Designing a nanobody against the cystine-knot domain of Cerberus

Cerberus is a secreted signalling antagonist known for its role in head formation in frog embryos. The target here is its C-terminal cystine-knot (CTCK) domain from Xenopus tropicalis, and the site is a surface made mostly of beta strands. The binder is a 124-residue nanobody. None of these designs has been made or assayed, so every structure and binding effect is a computed prediction.

Target sequence: CKTLPFTQNIVHENCDRMVIQNNLCFGKCISLHVPNQQDRRNTCAHCLPSKFTLNHLALNCTGSNNVVKVVMMVEECACEAHKNN

Starting nanobody: QVQLVESGGGLVQAGDSLRVSCAGSGFTFRFLVMGWFRQAPGKEREFVASILPDGTTNYADSVRGRFTISRDNAESMMYLQMNSLKPEDTAVYYCAAGRLADGYNVDIFDMAYWGQGTQVTVSS

Modelled complex:
């Protein structure tokens, strides 16, 4: 489970497109399924952001309205099991 | 899919405090933009408060200084502490959530997930 760089397009109606460099999370994680049991107790690990910051992007838009987008900037990824119950 | 369930509403007197809660589900709760909205009878739904995944908060001017939004990502909970309540705060309070996958407009939240609402009534 690792970061993979990608180019992200930030779009909003009537605003100039903004292009940023970000990371996505990519890779294998372990899952657990207990047979013949209600699925609420099964564990599935997912490759998810473990460290991130928020980037506040001001878009250039037509008219007088400014649009600010909040974008998650991924710095690290790890396998995380979701909480059952 | 994200599911949201509000609780903690009720009838209180002006000047009292009340805390409403929102229970969330789903393994991506900690990445959600969370917020509270309210709707009084015959009025449009209005923004109350929001909280970003990093804990950054924002409040409507009508509640700033009286209401406090918080979240507990480990327990998948969001709270709204409402102090110094006024009859004008009477409304159905909704918790709401959105994802940051494509960015969010900070000034206007287009929330994808909504709870059923909890009634808060403030008598004089």
């Amino acid at each position: 489970c690792k970061t993979l760089p990608f180019t992200q397009n930030i779009v909003h109606e009537n605003c100039d497109r903004m292009v940023i460099q970000n990371n996505l999370c990519f890779g294998k994680c372990i899952s657990l399924h207990v047979p013949n049991q209600q699925d609420r107790r099964n564990t599935c690990a997912h490759c998810l952001p473990s460290k991130f910051t928020l980037n506040h992007l001001a878009l250039n838009c037509t008219g007088s309205n400014n649009v600010v987008k909040v974008v998650m900037m991924v710095e690290e990824c790890a396998c995380e099991a979701h909480k059952n119950n | 899919q994200v599911q949201l369930v509000e609780s903690g509403g009720g009838l209180v007197q002006a000047g009292d405090s009340l805390r409403v809660s929102c229970a969330g589900s789903g393994f991506t709760f900690r990445f959600l933009v969370m917020g509270w909205f309210r709707q009084a009878p015959g009025k449009e739904r209005e923004f109350v408060a929001s909280i970003l995944p990093d804990g950054t908060t924002n409040y409507a001017d009508s509640v700033r200084g009286r209401f406090t939004i918080s979240r507990d990502n480990a327990e998948s909970m969001m709270y709204l502490q409402m102090n110094s309540l006024k009859p004008e705060d009477t409304a159905v309070y909704y918790c709401a959530a959105g994802r940051l996958a494509d960015g969010y407009n900070v000034d206007i939240f287009d929330m994808a997930y909504w709870g059923q609402g909890t009634q808060v009534t403030v008598s004089s």

Numbering runs sequentially along each chain, without an antibody numbering scheme. At the start, the binder's CDR1 loop meets the target through Phe27, Arg30 and Phe31, CDR2 through Leu52, Pro53 and Asp54, and CDR3 through Leu100, while framework Ala74 makes a backbone hydrogen bond. All substitutions are in the binder. Each variant is built on and compared with the best design so far, called the reference.

1. Problem: What does Phe27His/Arg30Tyr/Leu52Lys do across CDR1 and CDR2? Solution: It ranks far lower, and the starting design remains the reference. In that design, Phe27 rests against target His46 and His82, and Leu52 against target Leu54. Arg30 hydrogen-bonds to the backbone of target Pro49 and forms a salt bridge with target Glu80. The variant cannot be placed reliably, so its contacts are unknown. Removing that positive charge while making two hydrophobic residues polar plausibly costs too much.

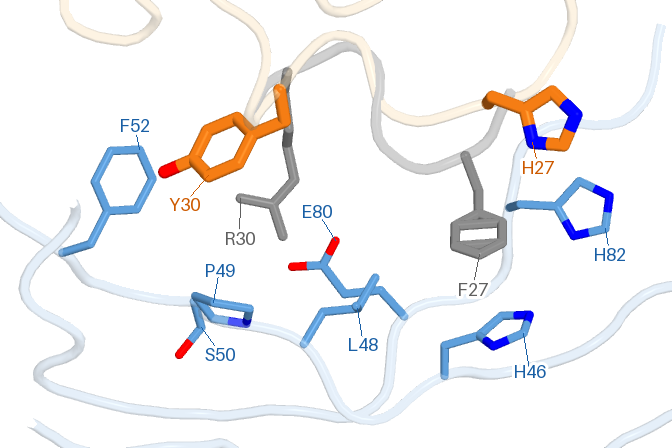
Phe27His and Arg30Tyr laid onto the earlier pose near target His46, Pro49, Glu80 and His82, with old side chains gray, new ones orange and target residues blue. In every panel, a dashed line is a polar contact in that particular model; the text counts only contacts that most of the models share.

2. Problem: How does Gly26Asn/Phe31Leu fare in CDR1? Solution: It is predicted to boost binding and becomes the reference. Position 26 has no lasting target contact either way. Leu31 keeps the phenylalanine's contacts with target Pro49, Phe52 and Met72 but not Leu48, and binder Pro53 now reaches target Met72. A smaller hydrophobic side chain may let the loops settle more closely, though the two substitutions cannot be credited separately.

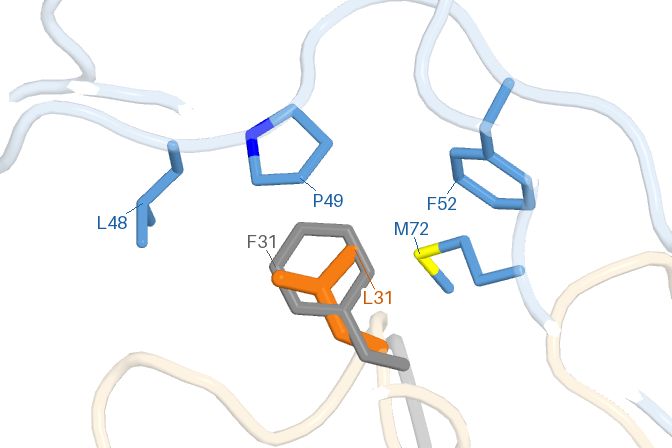
Phe31Leu beside target Leu48, Pro49, Phe52 and Met72.

3. Problem: Does Asp110Glu/Ala112Asp, late in CDR3, make a difference? Solution: The pair is predicted to be neutral and is not kept. Neither position engages the target before or after, so the longer acid and the added negative charge have no evident partner.

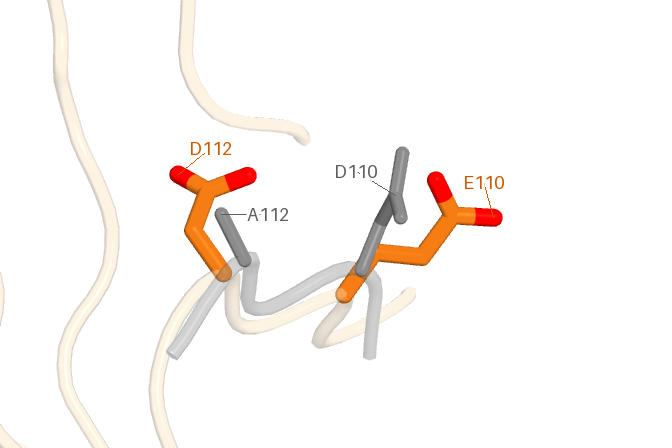
Asp110Glu and Ala112Asp, with no target residue near enough to draw.

4. Problem: What follows from Arg30Leu/Leu31Val in CDR1? Solution: The calculation strongly disfavors it, and the reference stands. No dependable binding arrangement emerges. Leucine cannot reproduce Arg30's salt bridge to target Glu80 or its hydrogen bond to the target Pro49 backbone. Valine, shorter than Leu31, may also fall short of the hydrophobic patch at target Pro49, Phe52 and Met72.

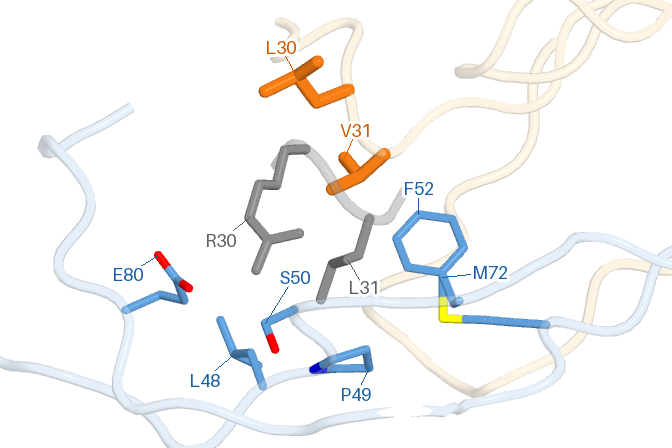
Arg30Leu and Leu31Val near target Pro49, Phe52, Met72 and Glu80.

5. Problem: How does Arg30Tyr/Leu100Val/Asp107Trp, spanning CDR1 and CDR3, compare? Solution: It is predicted to diminish binding sharply and is dropped. Its position on the target is again uncertain. Besides removing Arg30's charge, it shortens Leu100, which lies against target Val70 and Met72. It also puts a bulky ring where Asp107 only grazes target Asn66, Val67 and Val68. Any of these changes could contribute.

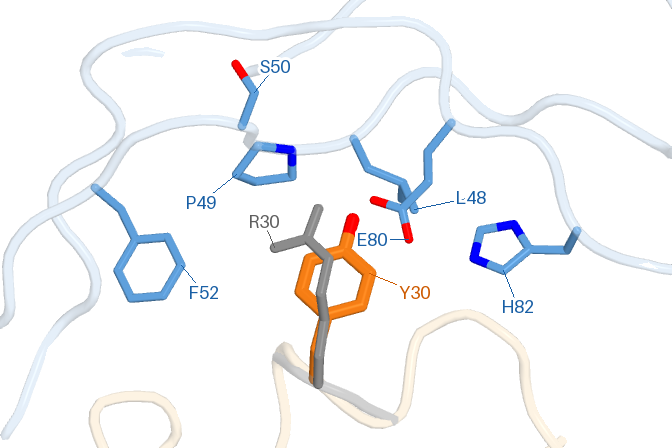
Arg30Tyr laid onto the earlier pose near target Pro49, Phe52 and Glu80.

6. Problem: What is the effect of Thr56Ser/Asp107Asn/Phe109Pro in CDR2 and CDR3? Solution: This variant ranks higher and takes over as the reference. Where Asp107 merely skimmed the target, Asn107 hydrogen-bonds to the backbone of target Val68. An amide can donate a hydrogen bond, unlike a charged carboxylate, which may explain the gain. Positions 56 and 109 stay off the target, but could contribute through loop shape.

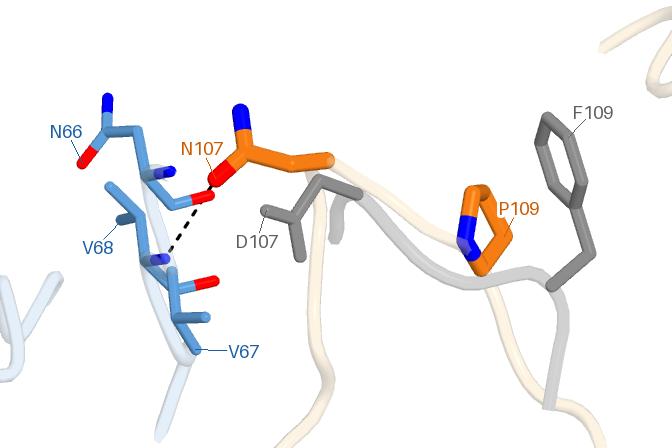
Asp107Asn and Phe109Pro with target Asn66, Val67 and Val68.

7. Problem: Where does Phe27Gly/Ala101Asp/Gly103Arg lead? Solution: It is predicted to be highly deleterious and is set aside. In the current reference, Phe27 touches target His46, Leu48 and His82, and its backbone hydrogen-bonds to that last histidine. Glycine retains only glancing contact. In CDR3, Asp101 loses alanine's backbone hydrogen bond to target Gln8, and Arg103 leaves the strand that glycine brushed. Binder Tyr104 also loses its backbone pairing with target Val70, so both loops appear to loosen.

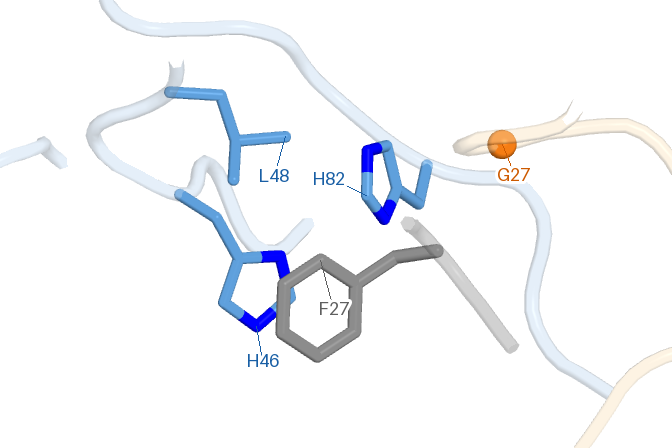
Phe27Gly beside target His46, Leu48 and His82.

8. Problem: What happens with Phe27Val/Leu100Asn/Val106Ile? Solution: It ranks lower, leaving the reference unchanged. Val27 gives up the ring's contacts and only brushes target Asn85, while polar Asn100 loses leucine's contact with target Met72. Ile106 preserves the backbone hydrogen bond and side-chain contact with target Val68 and also reaches target Val70. The losses at 27 and 100 probably outweigh any benefit from that extra reach.

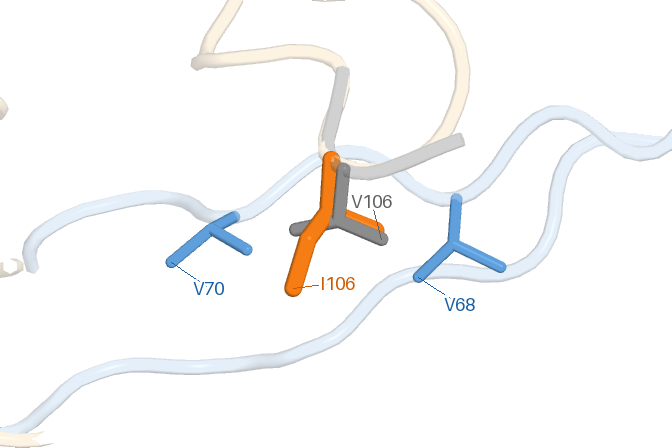
Val106Ile beside target Val68 and Val70.

9. Problem: How does the calculation judge Pro53Val/Leu100Pro in CDR2 and CDR3? Solution: The pair is heavily disfavored and goes no further. Val53 keeps proline's contacts with target Phe52 and Met72 and adds target Leu54. Pro100 still meets target Met72 and adds target Val71, while binder Asn107 loses its hydrogen bond. These contacts do not explain so large a drop. Removing one proline and introducing another may strain the loops.

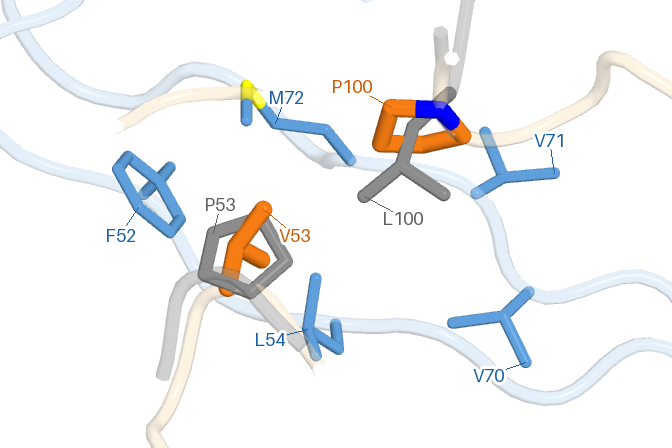
Pro53Val and Leu100Pro among target Phe52, Leu54, Val70, Val71 and Met72.

10. Problem: What comes of Phe27Pro/Gly103Met/Asn107Arg? Solution: It ranks far below the reference, which stays in place. Pro27 still meets target His46 and His82, but loses target Leu48 and the backbone hydrogen bond. Met103 makes only slight contact, like the glycine before it, and Arg107 loses the bond to target Val68. Backbone hydrogen bonds from binder Ala101, Tyr104 and Val106 to target Gln8, Val70 and Val68, respectively, also vanish. Larger side chains may keep CDR3 from lying along the target strand.

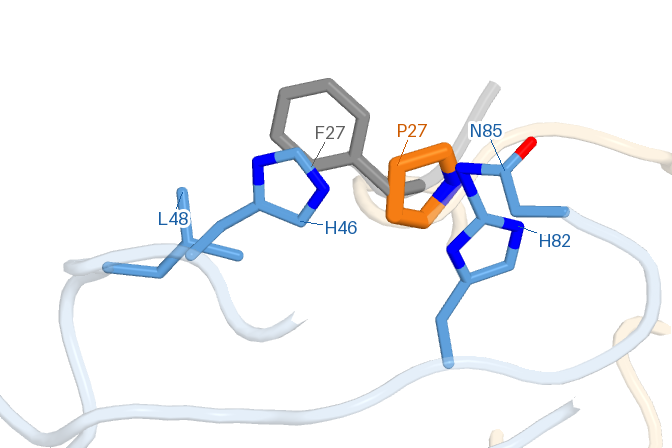
Phe27Pro near target His46, Leu48, His82 and Asn85.

11. Problem: What does Thr28Asp/Leu31Val do to CDR1? Solution: It is predicted to diminish binding greatly and is discarded. The model finds no convincing placement. In the reference, Thr28 grazes target Leu48, and Leu31 contacts target Leu48, Pro49, Phe52 and Met72. Both variants carrying Val31 lack a reliable placement, suggesting that valine fits this patch poorly, although an acid beside target Leu48 could also hurt.

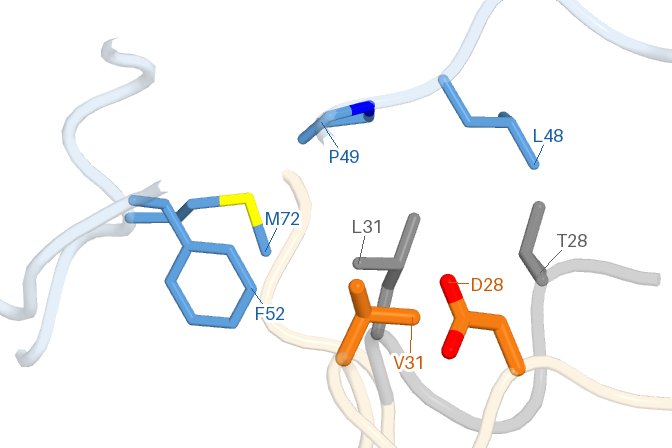
Leu31Val and Thr28Asp near target Leu48, Pro49, Phe52 and Met72.

12. Problem: How does Leu100Glu/Tyr104His perform in CDR3? Solution: It is disfavored by the calculation and is not carried forward. Glu100 loses leucine's contact with target Met72, as might be expected of a charge facing a hydrophobic surface. His104 keeps the main-chain hydrogen bond to target Val70, which evidently does not require tyrosine. Binder Ala101 and Asn107, however, lose their bonds to target Gln8 and Val68.

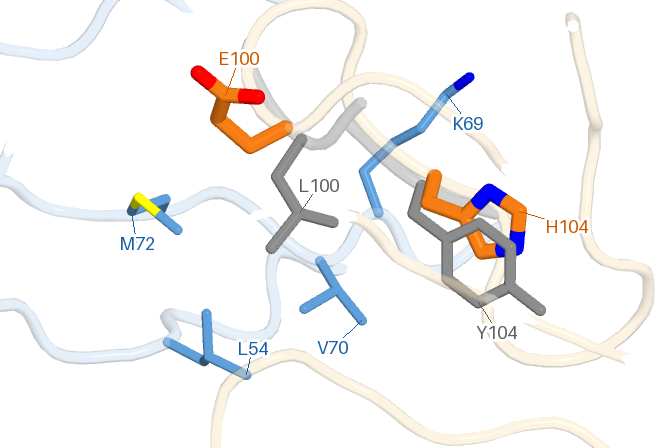
Tyr104His and Leu100Glu near target Leu54, Lys69, Val70 and Met72.

13. Problem: And Leu100Tyr/Asp102Arg in the same loop? Solution: This pair is predicted to be deleterious, so the reference holds. Tyr100 loses contact with target Met72. Asp102 had grazed target Lys69, whereas Arg102 brushes target His12, Val67 and Val68. The binder shifts, and the backbone pairing with target Val70 and Val68 passes from binder Tyr104 and Val106 to Ala101 and Gly103. Ala101's bond to target Gln8 disappears. The loop seems to accommodate the larger residues by slipping into a less favorable alignment.

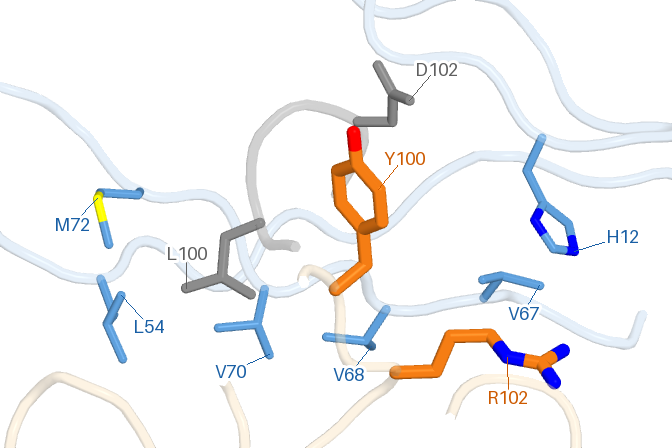
Leu100Tyr and Asp102Arg near target His12, Val67, Val68, Val70 and Met72.

14. Problem: What results from Arg30Leu/Leu52Phe/Asn105Asp, one substitution in each CDR? Solution: It ranks lower and is not adopted. Leu30 lies against target Pro49 and Phe52, but arginine's hydrogen bond and salt bridge are gone. Binder Phe52 keeps leucine's contacts with target Leu54 and Val70, and position 105 stays peripheral. Binder Phe27 and Leu31 lose some packing, while Ala23 and Gly24 pick up target Asn85. Hydrophobic contact appears to be a poor replacement for Arg30's polar interactions.

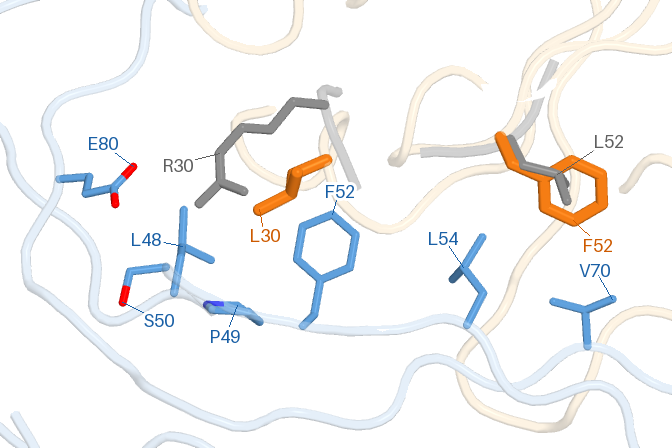
Arg30Leu and Leu52Phe near target Pro49, Phe52, Leu54, Val70 and Glu80.

15. Problem: How does Phe27Leu/Pro53Val compare? Solution: It is predicted to diminish binding substantially, and the reference is retained. Leu27 keeps the backbone hydrogen bond to target His82 but loses the ring's packing with target His46, Leu48 and His82. Val53 stays on target Phe52 and trades target Met72 for Leu54. A flat aromatic ring probably suits the histidines better, but Val53 also appears in the much lower-ranked variant 9 and may share responsibility.

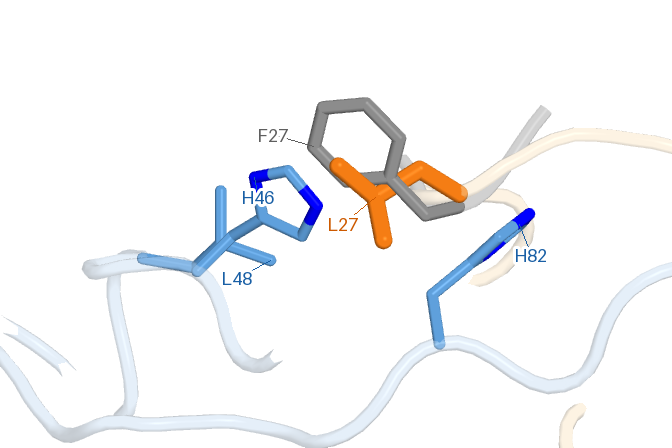
Phe27Leu beside target His46, Leu48 and His82.

16. Problem: What changes with Asn105Ser/Val106Ala in CDR3? Solution: The variant ranks about level with the reference and does not replace it. Ser105 hydrogen-bonds to target Lys69, which asparagine only skimmed, and binder Asn107 gains a bond to the target Asn66 backbone. Ala106 keeps its backbone pairing with target Val68 but loses the side-chain contact. The gains and the loss may cancel.

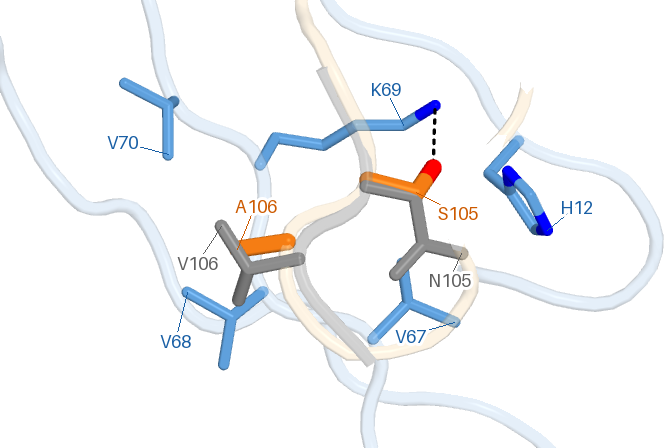
Asn105Ser and Val106Ala near target His12, Val68, Lys69 and Val70.

17. Problem: What does Gly98Thr/Ala101Gly do in CDR3? Solution: It is predicted to be beneficial and becomes the reference. Position 98 makes no lasting target contact before or after. Gly101 retains the backbone hydrogen bond to target Gln8, and binder Asp102 now bonds to that glutamine too. Glycine's flexibility may help the loop turn toward it, though Thr98 could also shape the loop. The gain comes despite binder Leu31 losing target Leu48 and Asn107 losing its bond to target Val68.

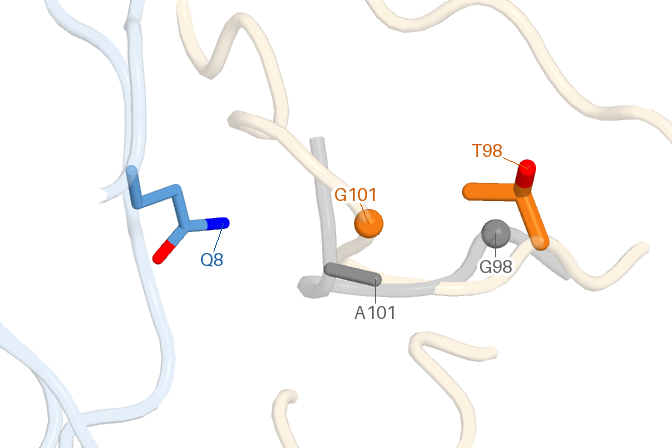
Ala101Gly and Gly98Thr with target Gln8.

18. Problem: Does Thr28Ala/Asp110Glu alter the ranking? Solution: It is predicted to be neutral and is not retained. Ala28 settles against target Leu48, which threonine only grazed, while position 110 remains off the target. The small hydrophobic contact at the rim seems to add little.

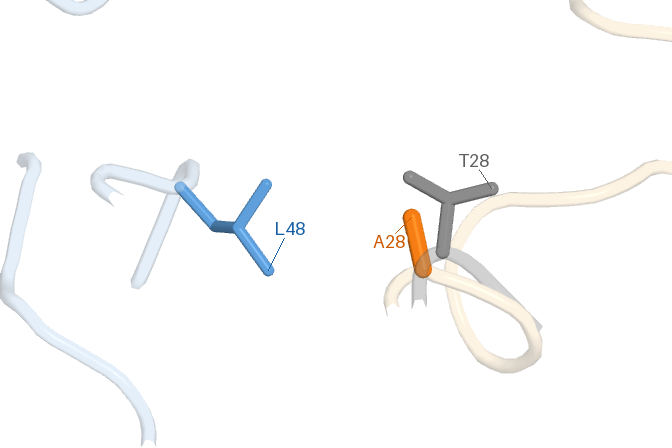
Thr28Ala beside target Leu48.

19. Problem: What about Thr28Ala/Ala112Asp? Solution: The calculation neither favors nor disfavors it, and the reference stays. Ala28 again meets target Leu48, and position 112 has no target partner as either residue. Together with variants 3 and 18, this suggests that these mild changes at 28, 110 and 112 are simply tolerated.

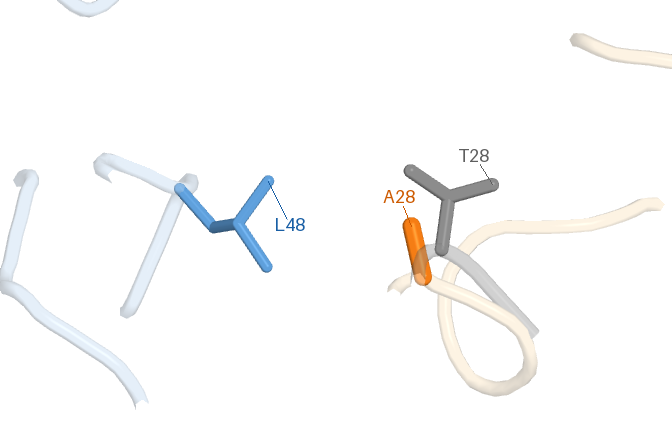
Thr28Ala next to target Leu48.

The best design overall is variant 17, which ranks far higher than the start and has a confidently predicted interface. It carries Gly26Asn/Phe31Leu, Thr56Ser/Asp107Asn/Phe109Pro and Gly98Thr/Ala101Gly.

Final nanobody: QVQLVESGGGLVQAGDSLRVSCAGSNFTFRLLVMGWFRQAPGKEREFVASILPDGSTNYADSVRGRFTISRDNAESMMYLQMNSLKPEDTAVYYCAATRLGDGYNVNIPDMAYWGQGTQVTVSS

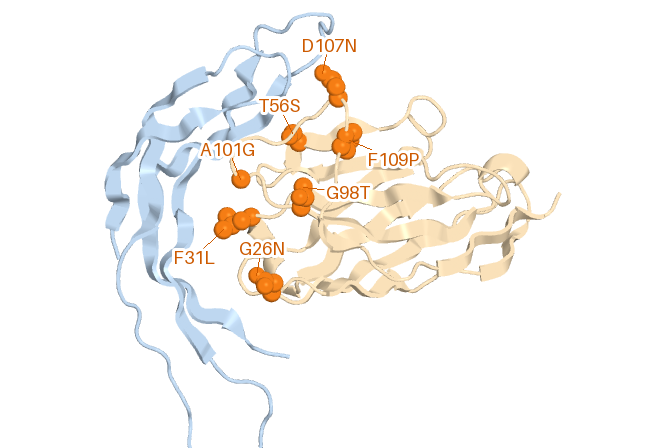
The final complex, with the target pale blue, the binder pale orange and side chains that differ from the start as orange spheres.

What does this target want from a binder? Because substitutions were made in groups, preferences at single positions are inferences. In CDR1, the predictions favor an aromatic Phe27 against target His46, Leu48 and His82, and a positively charged Arg30 reaching target Glu80 and the Pro49 backbone. Leucine at 31 suits the patch formed by target Pro49, Phe52 and Met72. The hydrophobic contact continues with binder Pro53 on target Phe52 and Met72, binder Leu52 on target Leu54 and Val70, and binder Leu100 on target Val70 and Met72. Binder Asp54 also rests against target Leu54.

In CDR3, the predictions favor a loop that pairs with the target strand, with the backbones of binder Tyr104 and Val106 bonded to target Val70 and Val68. Small residues at 101 and 103 fit this arrangement, and Gly101 and Asp102 both engage target Gln8. The calculation disfavors variants that replace Phe27, Arg30, Pro53 or Leu100, shorten position 31 to valine, or put bulky side chains at 102, 103 or 107. Extra contacts at the rim, or added charge away from the target, bring no predicted gain.